Q: What surface does this minibinder cover on its target, a helix-turn-helix domain-containing protein from Streptomyces?

Target sequence, possibly a single domain: MFSDDQLEVLQAMVRAGTLARAARELGMTPLAVCRRLAEVEAVLGQAVLQPYGRHIRLTRAAGRLARELALTGDP

Starting binder: MSEEEKAEGYAAQMGALPKSPKKRKELVEFMKKVEREFEKVDPEDDDATDEILLRAAREFMKKFGFSETRSYALAYAFQ

Co-folded model of the target and the binder:
């Protein structure tokens, strides 16, 4: 079970696409965003971030999780 | 707090603070170097900031054996 803070960070990553943009949207430091993502990574048992071309994005598994949580935990 | 103490605190928050004093000094110096790279670019320039982040993360993984997420966190520590 993921916390509200962890879900919030995942959803922001989906909307914003990058760590820096997600952090700004949430009013959090990028370090704090990464801490939440590391917690998600530990629960999921898989990486949640990956290099993608010149950018860093959610992995497919993390993206699927974010979509599934949005369907069950409508804000 | 000094920048050194801040850097060590950030690394500790990520479970990344080395036990060796020599490795701690190397980590802190690299984290500060990365911060200076970020100071030279527009923080809203996603291409420039992601280039710094990816390059720094590769160095963190190579030199210290960190995971990607932990490496991204340490690259952003002062941001």
């Amino acid at each position: 079970m993921f916390s509200d803070d962890q879900l919030e960070v995942l959803q922001a990553m989906v909307r914003a696409g990058t760590l820096a943009r997600a952090a700004r949207e949430l009013g959090m430091t990028p370090l704090a965003v990464c801490r939440r993502l590391a917690e998600v990574e530990a629960v999921l048992g898989q990486a949640v971030l990956q290099p993608y071309g010149r950018h860093i994005r959610l992995t497919r598994a993390a993206g699927r999780l974010a979509r599934e949580l949005a369907l069950t935990g409508d804000p | 707090m000094s920048e050194e103490e801040k850097a060590e605190g950030y690394a500790a928050q990520m479970g990344a603070l080395p036990k060796s004093p020599k490795k701690r000094k190397e980590l802190v110096e690299f984290m500060k170097k990365v911060e200076r790279e970020f100071e030279k670019v527009d923080p809203e320039d996603d291409d420039a900031t992601d280039e710094i982040l990816l390059r720094a993360a590769r160095e963190f993984m190579k030199k210290f054996g960190f995971s990607e997420t932990r490496s991204y966190a340490l690259a952003y520590a002062f941001q």

A: It covers a helical patch including target Leu19, Pro30, Leu31, Cys34, Arg35 and Glu41, and a neighbouring stretch of strand and loop from Leu49 to Ile56. Binder helices 1 and 4 meet the patch, while helices 3 and 4 reach the stretch. All structures and outcomes here are computed predictions, untested by experiment. Each candidate carries replacements in the binder and is compared with the template, the best design so far.

Q: What does p.Leu54Phe do?

A: Binding is much less likely, by the model. In helix 3, Leu54 rests against target Pro51, Arg54, His55 and Ile56. Phenylalanine yields no reliable pose, perhaps because its ring is too bulky there.

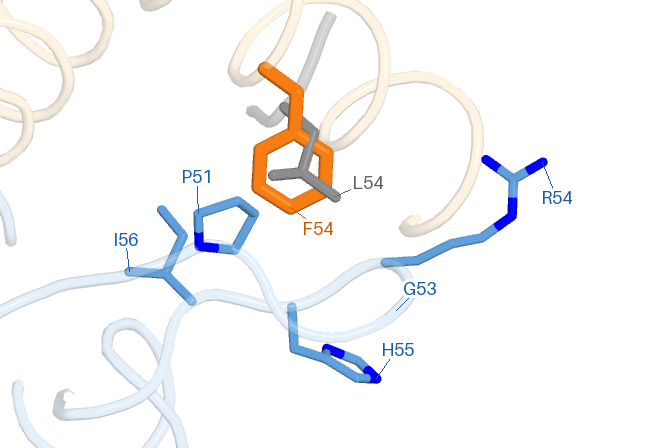
The p.Leu54Phe site near target Pro51, Arg54, His55 and Ile56, with the old side chain gray, the new one orange and target residues blue. Each close-up shows one of several predicted models, with close polar atoms joined by dashes; the description keeps to bonds found in a majority of the models.

Q: And p.Leu54Ile+p.Ala73Gly?

A: This candidate ranks higher and becomes the template. Ile54 keeps leucine's partners. In helix 4, Ala73 sits against target Cys34, whereas Gly73 only grazes it and Leu31. Binder Met14 now reaches target Cys34, and binder Gln13 reaches target Leu31. Glycine may let the helices settle closer, but neither replacement can be credited alone.

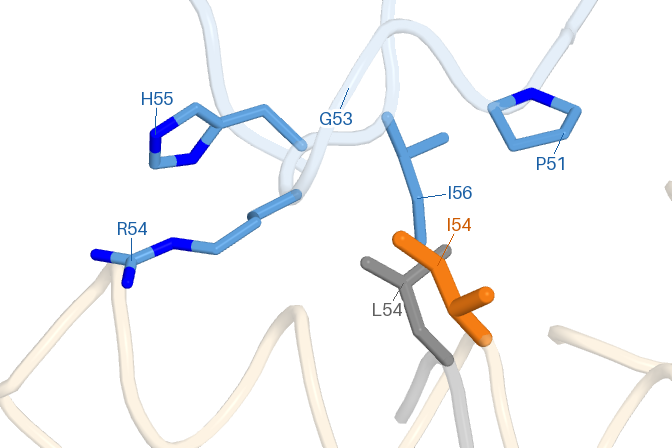
The p.Leu54Ile site beside target Pro51, Arg54, His55 and Ile56.

Q: How does p.Asp46Gly+p.Glu51Asp fare?

A: The predicted effect is neutral, so the template stays. These helix 3 replacements remove the salt bridges from Asp46 to target Arg21 and from Glu51 to target Arg54. Binder Glu44 gains one with target Arg24, which may compensate.

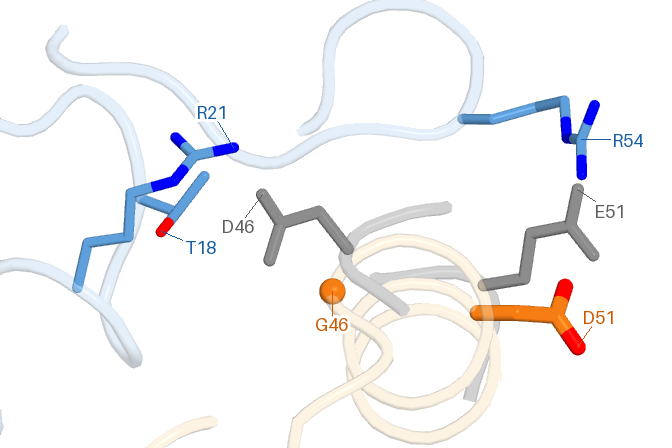
The p.Asp46Gly+p.Glu51Asp sites with target Thr18, Arg21 and Arg54.

Q: What about p.Gly73Glu?

A: It is expected to reduce affinity sharply. Where glycine makes little contact, glutamate lies against target Cys34 and forms a salt bridge with Arg35. However, binder Tyr10, Gln13 and Met14 all lose target Leu31, suggesting that the longer side chain pushes helix 1 off its hydrophobic contact.

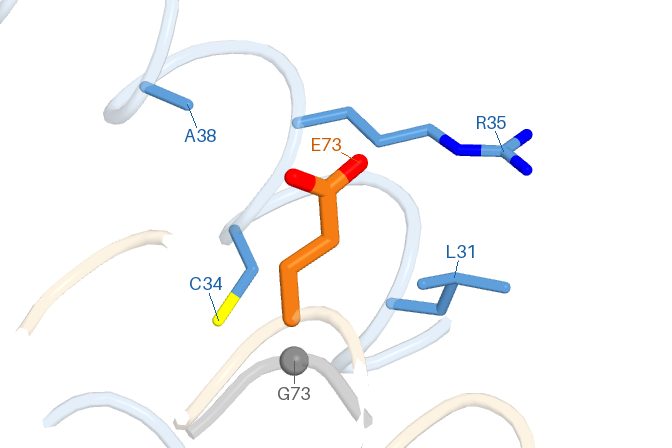
The p.Gly73Glu site among target Leu31, Cys34, Arg35 and Ala38.

Q: What comes of p.Leu53Phe+p.Glu68Tyr?

A: The predicted effect is strongly negative. Leu53, in helix 3, touches target Ile56, while Glu68, in helix 4, skims target Leu49, Gln50 and Pro51. With both rings present, no dependable pose emerges, and either could be responsible.

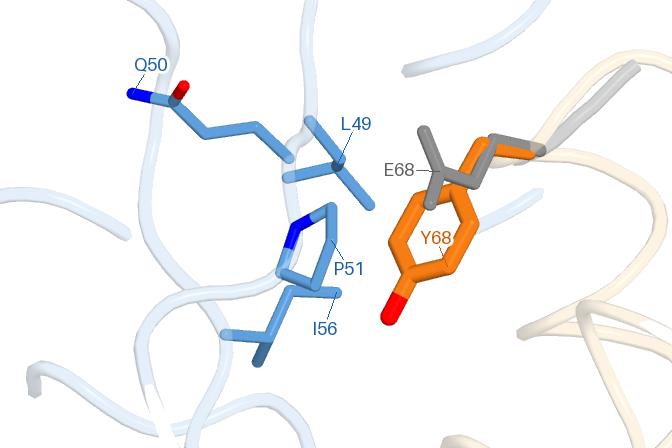
The p.Glu68Tyr site near target Leu49, Gln50, Pro51 and Ile56.

Q: And p.Asp46Glu+p.Glu68Ala?

A: It ranks lower. Glu46 gives up aspartate's contacts with target Thr18 and Arg21 and merely brushes Arg54, while Ala68 hardly reaches target Leu49. Binder Asp47 gains a salt bridge to target Arg54, but both it and binder Asp50 lose hydrogen bonds to target His55, apparently a poor trade.

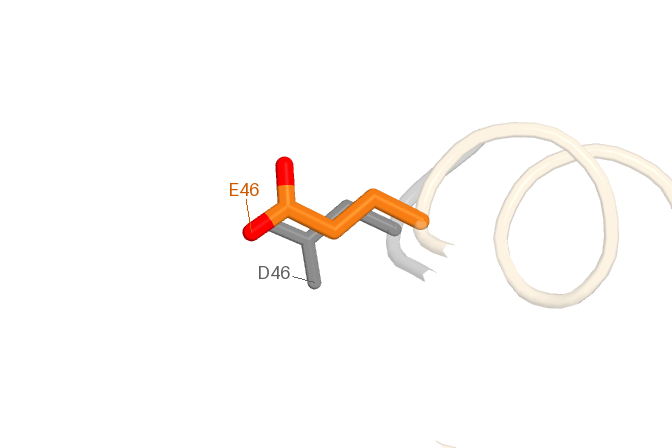
The p.Asp46Glu site in superimposed designs, with no target residue near enough to draw.

Q: How about p.Glu68Tyr+p.Ala77Pro?

A: The pair is predicted to diminish binding greatly. Glu68 and Ala77, which follows helix 4 near target Leu31, make only glancing contacts, yet the candidate has no trustworthy pose. Tyrosine may crowd the target strand, or proline may distort the helix end.

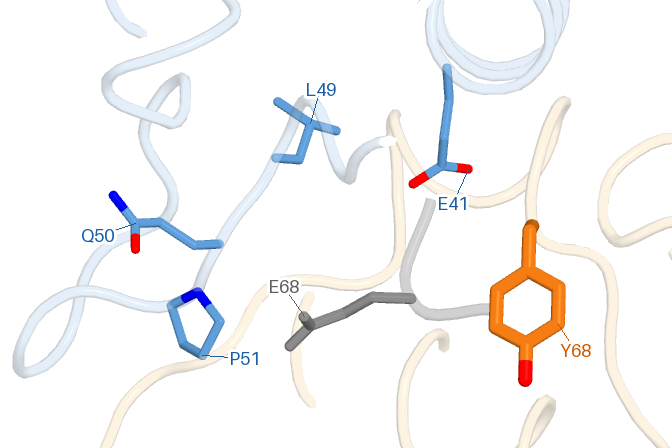
The p.Glu68Tyr site, overlaid on the template's pose, with target Glu41, Leu49, Gln50 and Pro51.

Q: What does p.Asp50Tyr+p.Ser67Thr do?

A: It is expected to enhance affinity, and both replacements carry forward. In helix 3, Asp50 hydrogen-bonds to target His55 and the Ile56 backbone; tyrosine instead lies against Arg54 and His55, whose flat groups suit an aromatic ring. In the loop before helix 4, Ser67 scarcely meets target Glu41, while threonine packs against it and hydrogen-bonds to it. Binder Asp47 also shifts from target His55 to a salt bridge with Arg54. Either replacement could supply the gain.

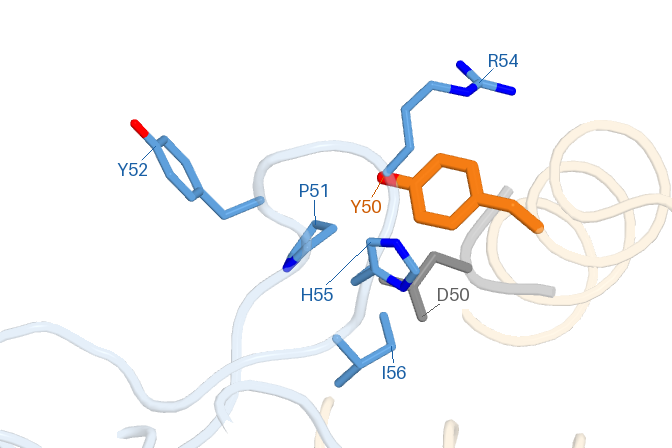
The p.Asp50Tyr site beside target Pro51, Arg54, His55 and Ile56.

Q: And p.Glu51Lys+p.Thr67Glu?

A: This candidate ranks far lower. Glu51 pairs with target Arg54 and Thr67 with target Glu41. Each replacement would bring like charges together, which plausibly explains why no convincing pose appears.

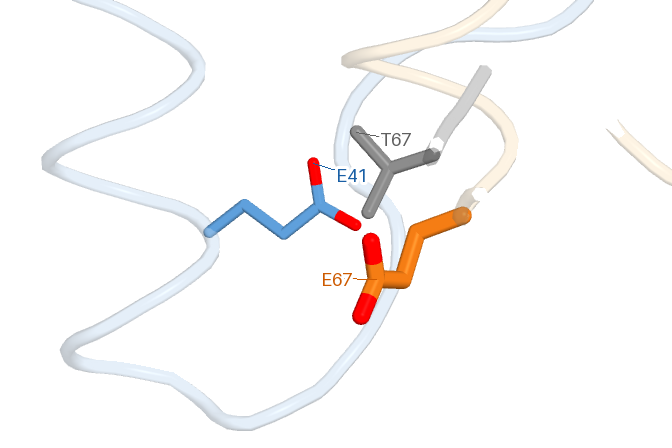
The p.Thr67Glu site with target Glu41.

Q: What happens with p.Glu68Lys+p.Tyr72Trp?

A: The model makes binding far less likely. Lys68 moves from glutamate's light contacts to target Ala47. In helix 4, Tyr72 sits on target Leu49 and Ile56, whereas tryptophan swaps Leu49 for Pro51. Binder Tyr50 loses target Arg54 and His55, so the disturbance seems to spread to helix 3.

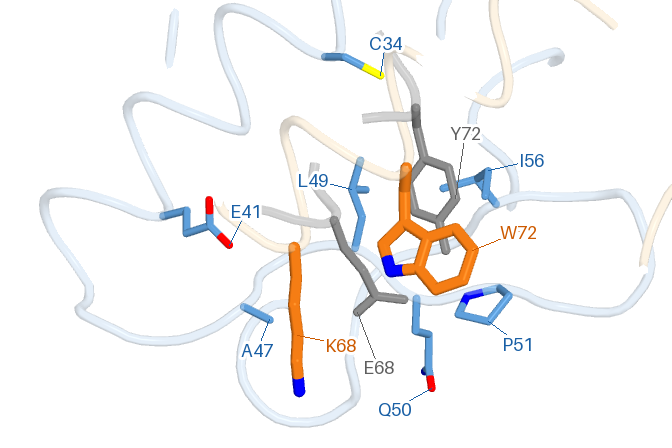
The p.Glu68Lys+p.Tyr72Trp sites near target Ala47, Leu49, Pro51 and Ile56.

Q: What about p.Leu53Ile+p.Ala77Lys?

A: A large negative effect is predicted. Ile53 loosens leucine's contact with target Ile56, and Lys77, like alanine, only skims target Leu31. Binder Tyr10 loses target Leu31 too, but these modest changes do not explain so large a drop.

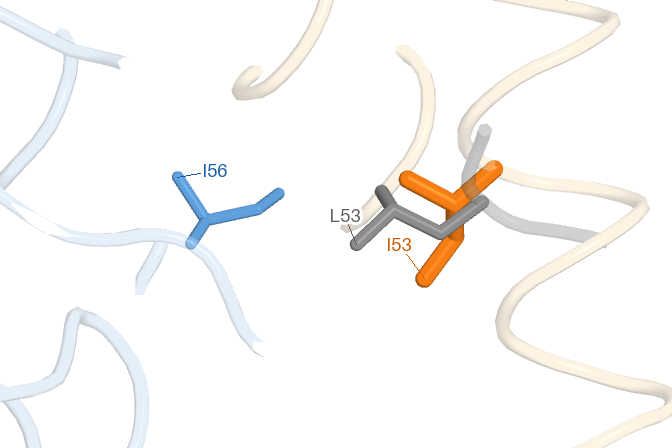
The p.Leu53Ile site with target Ile56.

Q: And p.Leu53Val?

A: It is predicted to boost binding and becomes the template. Leucine touches target Ile56, while the shorter valine has no lasting target contact. The contacts leave the gain unexplained, though a smaller side chain might let its neighbours fit better.

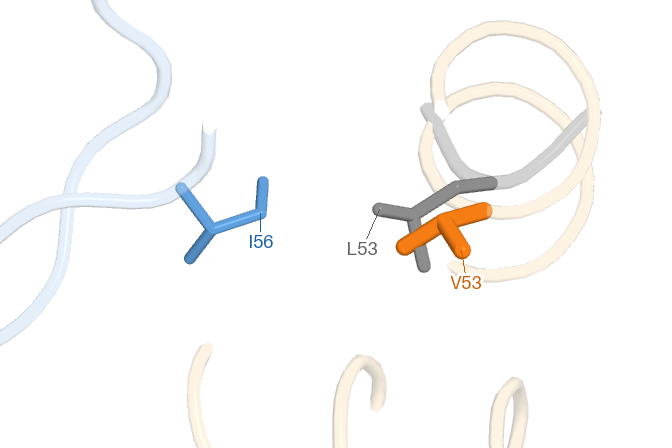
The p.Leu53Val site with target Ile56.

Q: How does p.Met14Gln+p.Glu51Asp fare?

A: It ranks much lower. In helix 1, Gln14 keeps methionine's contacts with target Leu31, Cys34 and Arg35 and adds a hydrogen bond to the Arg35 backbone. Asp51 retains the salt bridge to target Arg54, although binder Tyr50 loses target Pro51. A polar amide may suit the Leu31 patch poorly, but the cause is uncertain.

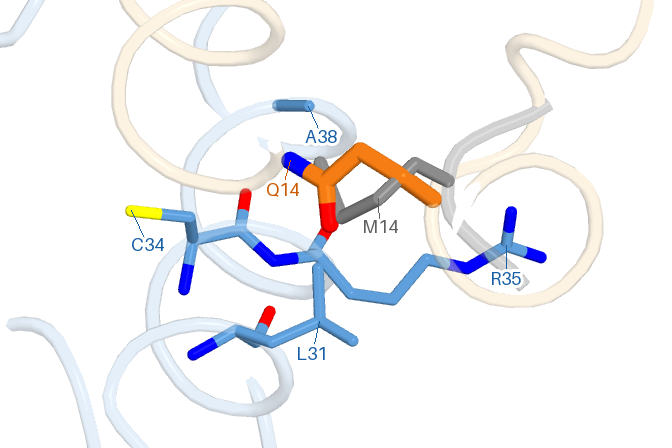
The p.Met14Gln site among target Leu31, Cys34, Arg35 and Ala38.

Q: What comes of p.Glu51Leu+p.Ala77Leu?

A: Affinity is expected to fall steeply. Leu51 cannot keep glutamate's salt bridge with target Arg54, while Leu77 extends beyond alanine onto target Pro30 and Leu31. The pose shifts, binder Asp47 loses its bridge to target Arg54, and binder Tyr50 leaves target Arg54 and His55. The new contacts apparently cannot compensate.

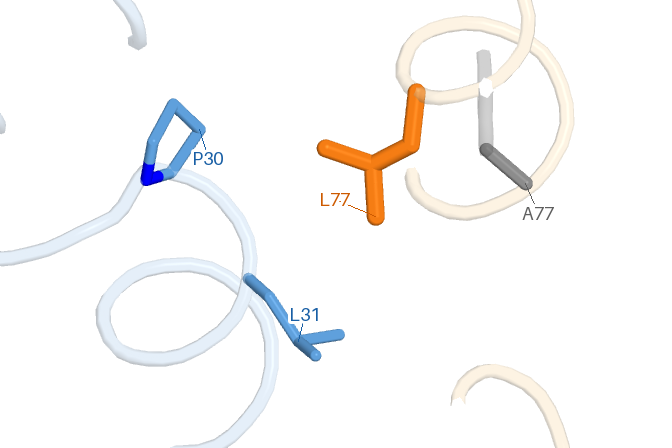
The p.Ala77Leu site in superimposed designs, with target Pro30 and Leu31.

Q: What does p.Glu68Phe do?

A: The predicted effect is heavily negative. Where glutamate just brushes the target, phenylalanine presses against its Leu49, Gln50, Pro51 and Ile56. Binder Tyr50 loses target Pro51 and His55, and binder Glu51 loses its salt bridge. The ring probably competes with helix 3 for this surface, which would also fit both Tyr68 candidates.

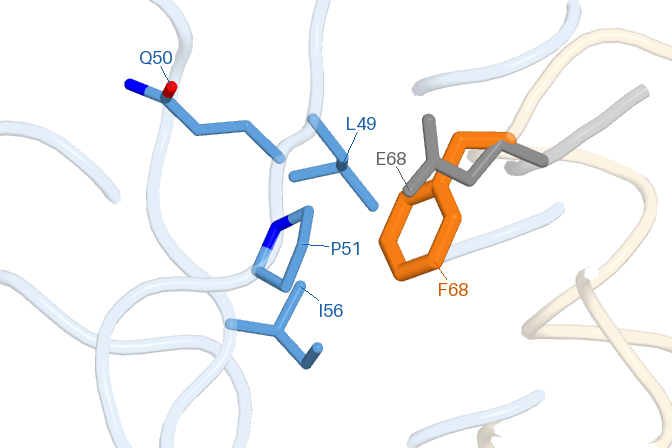
The p.Glu68Phe site beside target Leu49, Gln50, Pro51 and Ile56.

Q: And p.Tyr50Gln+p.Gln79Ile?

A: By the model, it is much less likely to bind. Tyr50 now spans target Pro51, Arg54, His55 and Ile56, but glutamine reaches only Arg54. At the binder's tail, Ile79 drops glutamine's faint contact with target Pro30. Losing the ring seems the likelier cause, though it is not isolated.

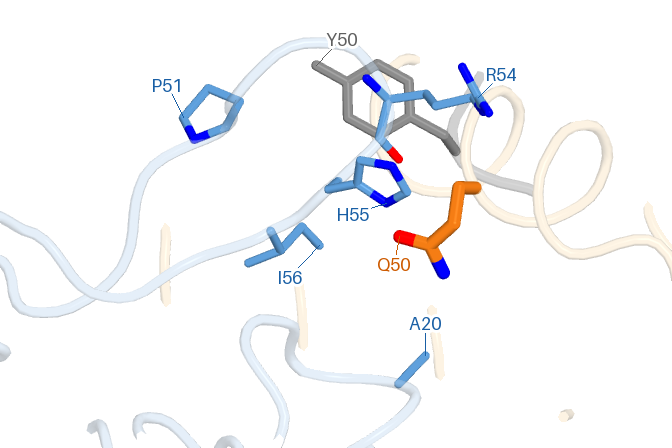
The p.Tyr50Gln site near target Pro51, Arg54, His55 and Ile56.

Q: How about p.Met14Trp+p.Thr69His?

A: It is predicted to diminish binding severely. Met14 fits against target Leu31, Cys34 and Arg35. Thr69, in helix 4, nestles among target Leu37, Ala38 and Leu49 and hydrogen-bonds to Glu41. The bulkier pair gives no credible pose, suggesting crowding at one or both sites.

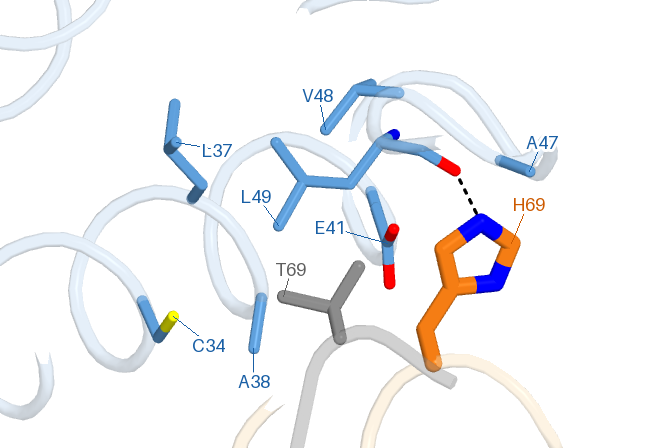
The p.Thr69His site among target Leu37, Ala38, Glu41 and Leu49.

Q: What happens with p.Tyr72Met+p.Tyr76Glu?

A: It ranks far below the template. On helix 4, Tyr72 covers target Leu49 and Ile56, and Tyr76 covers target Leu19 and Pro30. The candidate adopts a different pose, with Met72 on target Ala47 and Glu76 lacking a stable partner. The rings probably help anchor the helix on these nonpolar surfaces.

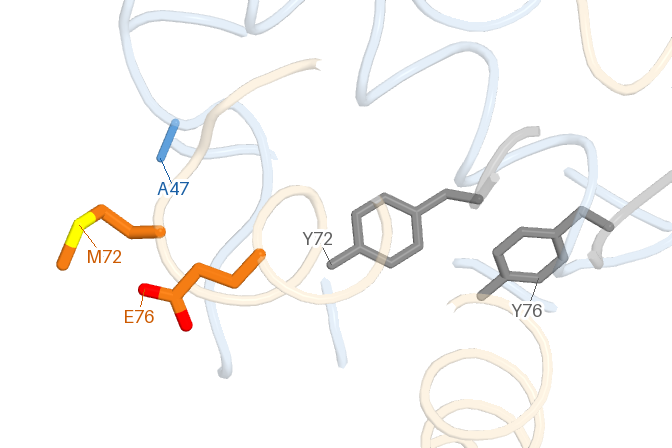
The p.Tyr72Met+p.Tyr76Glu sites in superimposed designs, with target Ala47.

Q: Which design is best overall?

A: The one carrying p.Asp50Tyr+p.Leu53Val+p.Leu54Ile+p.Ser67Thr+p.Ala73Gly. It ranks far above the start, with a confidently predicted interface.

Final binder: MSEEEKAEGYAAQMGALPKSPKKRKELVEFMKKVEREFEKVDPEDDDATYEIVIRAAREFMKKFGFTETRSYGLAYAFQ

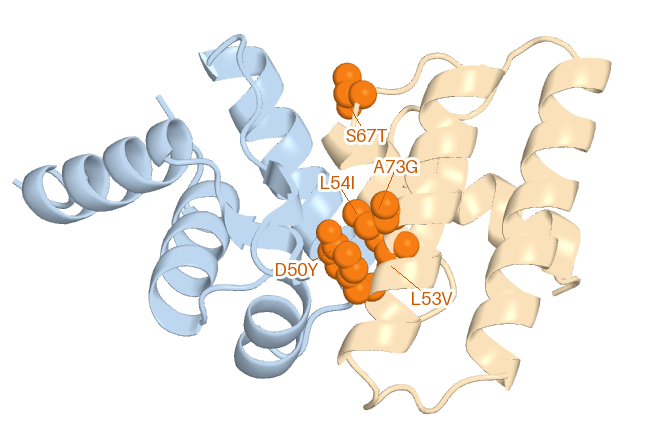
The final complex, with the target pale blue, the binder pale orange and side chains differing from the start as orange spheres.

Q: What does this target want from a binder?

A: The predictions favor nonpolar cover for target Leu31 from binder Tyr10 and Met14, with tiny Gly73 leaving room nearby. Along helix 4, they favor a compact hydroxyl residue, Thr69, beside target Glu41, and aromatic Tyr72 and Tyr76 over target Leu49, Ile56, Leu19 and Pro30. On helix 3, they favor Tyr50 across the target's Pro51 to Ile56 stretch, modest aliphatic Val53 and Ile54, and acidic Asp47 and Glu51 facing target Arg54.

They disfavor phenylalanine at binder positions 54 and 68, glutamate at 73 and, less certainly because those replacements come in pairs, like charges opposite target Arg54 and Glu41. Added contacts tend to lower predicted affinity when they displace existing ones.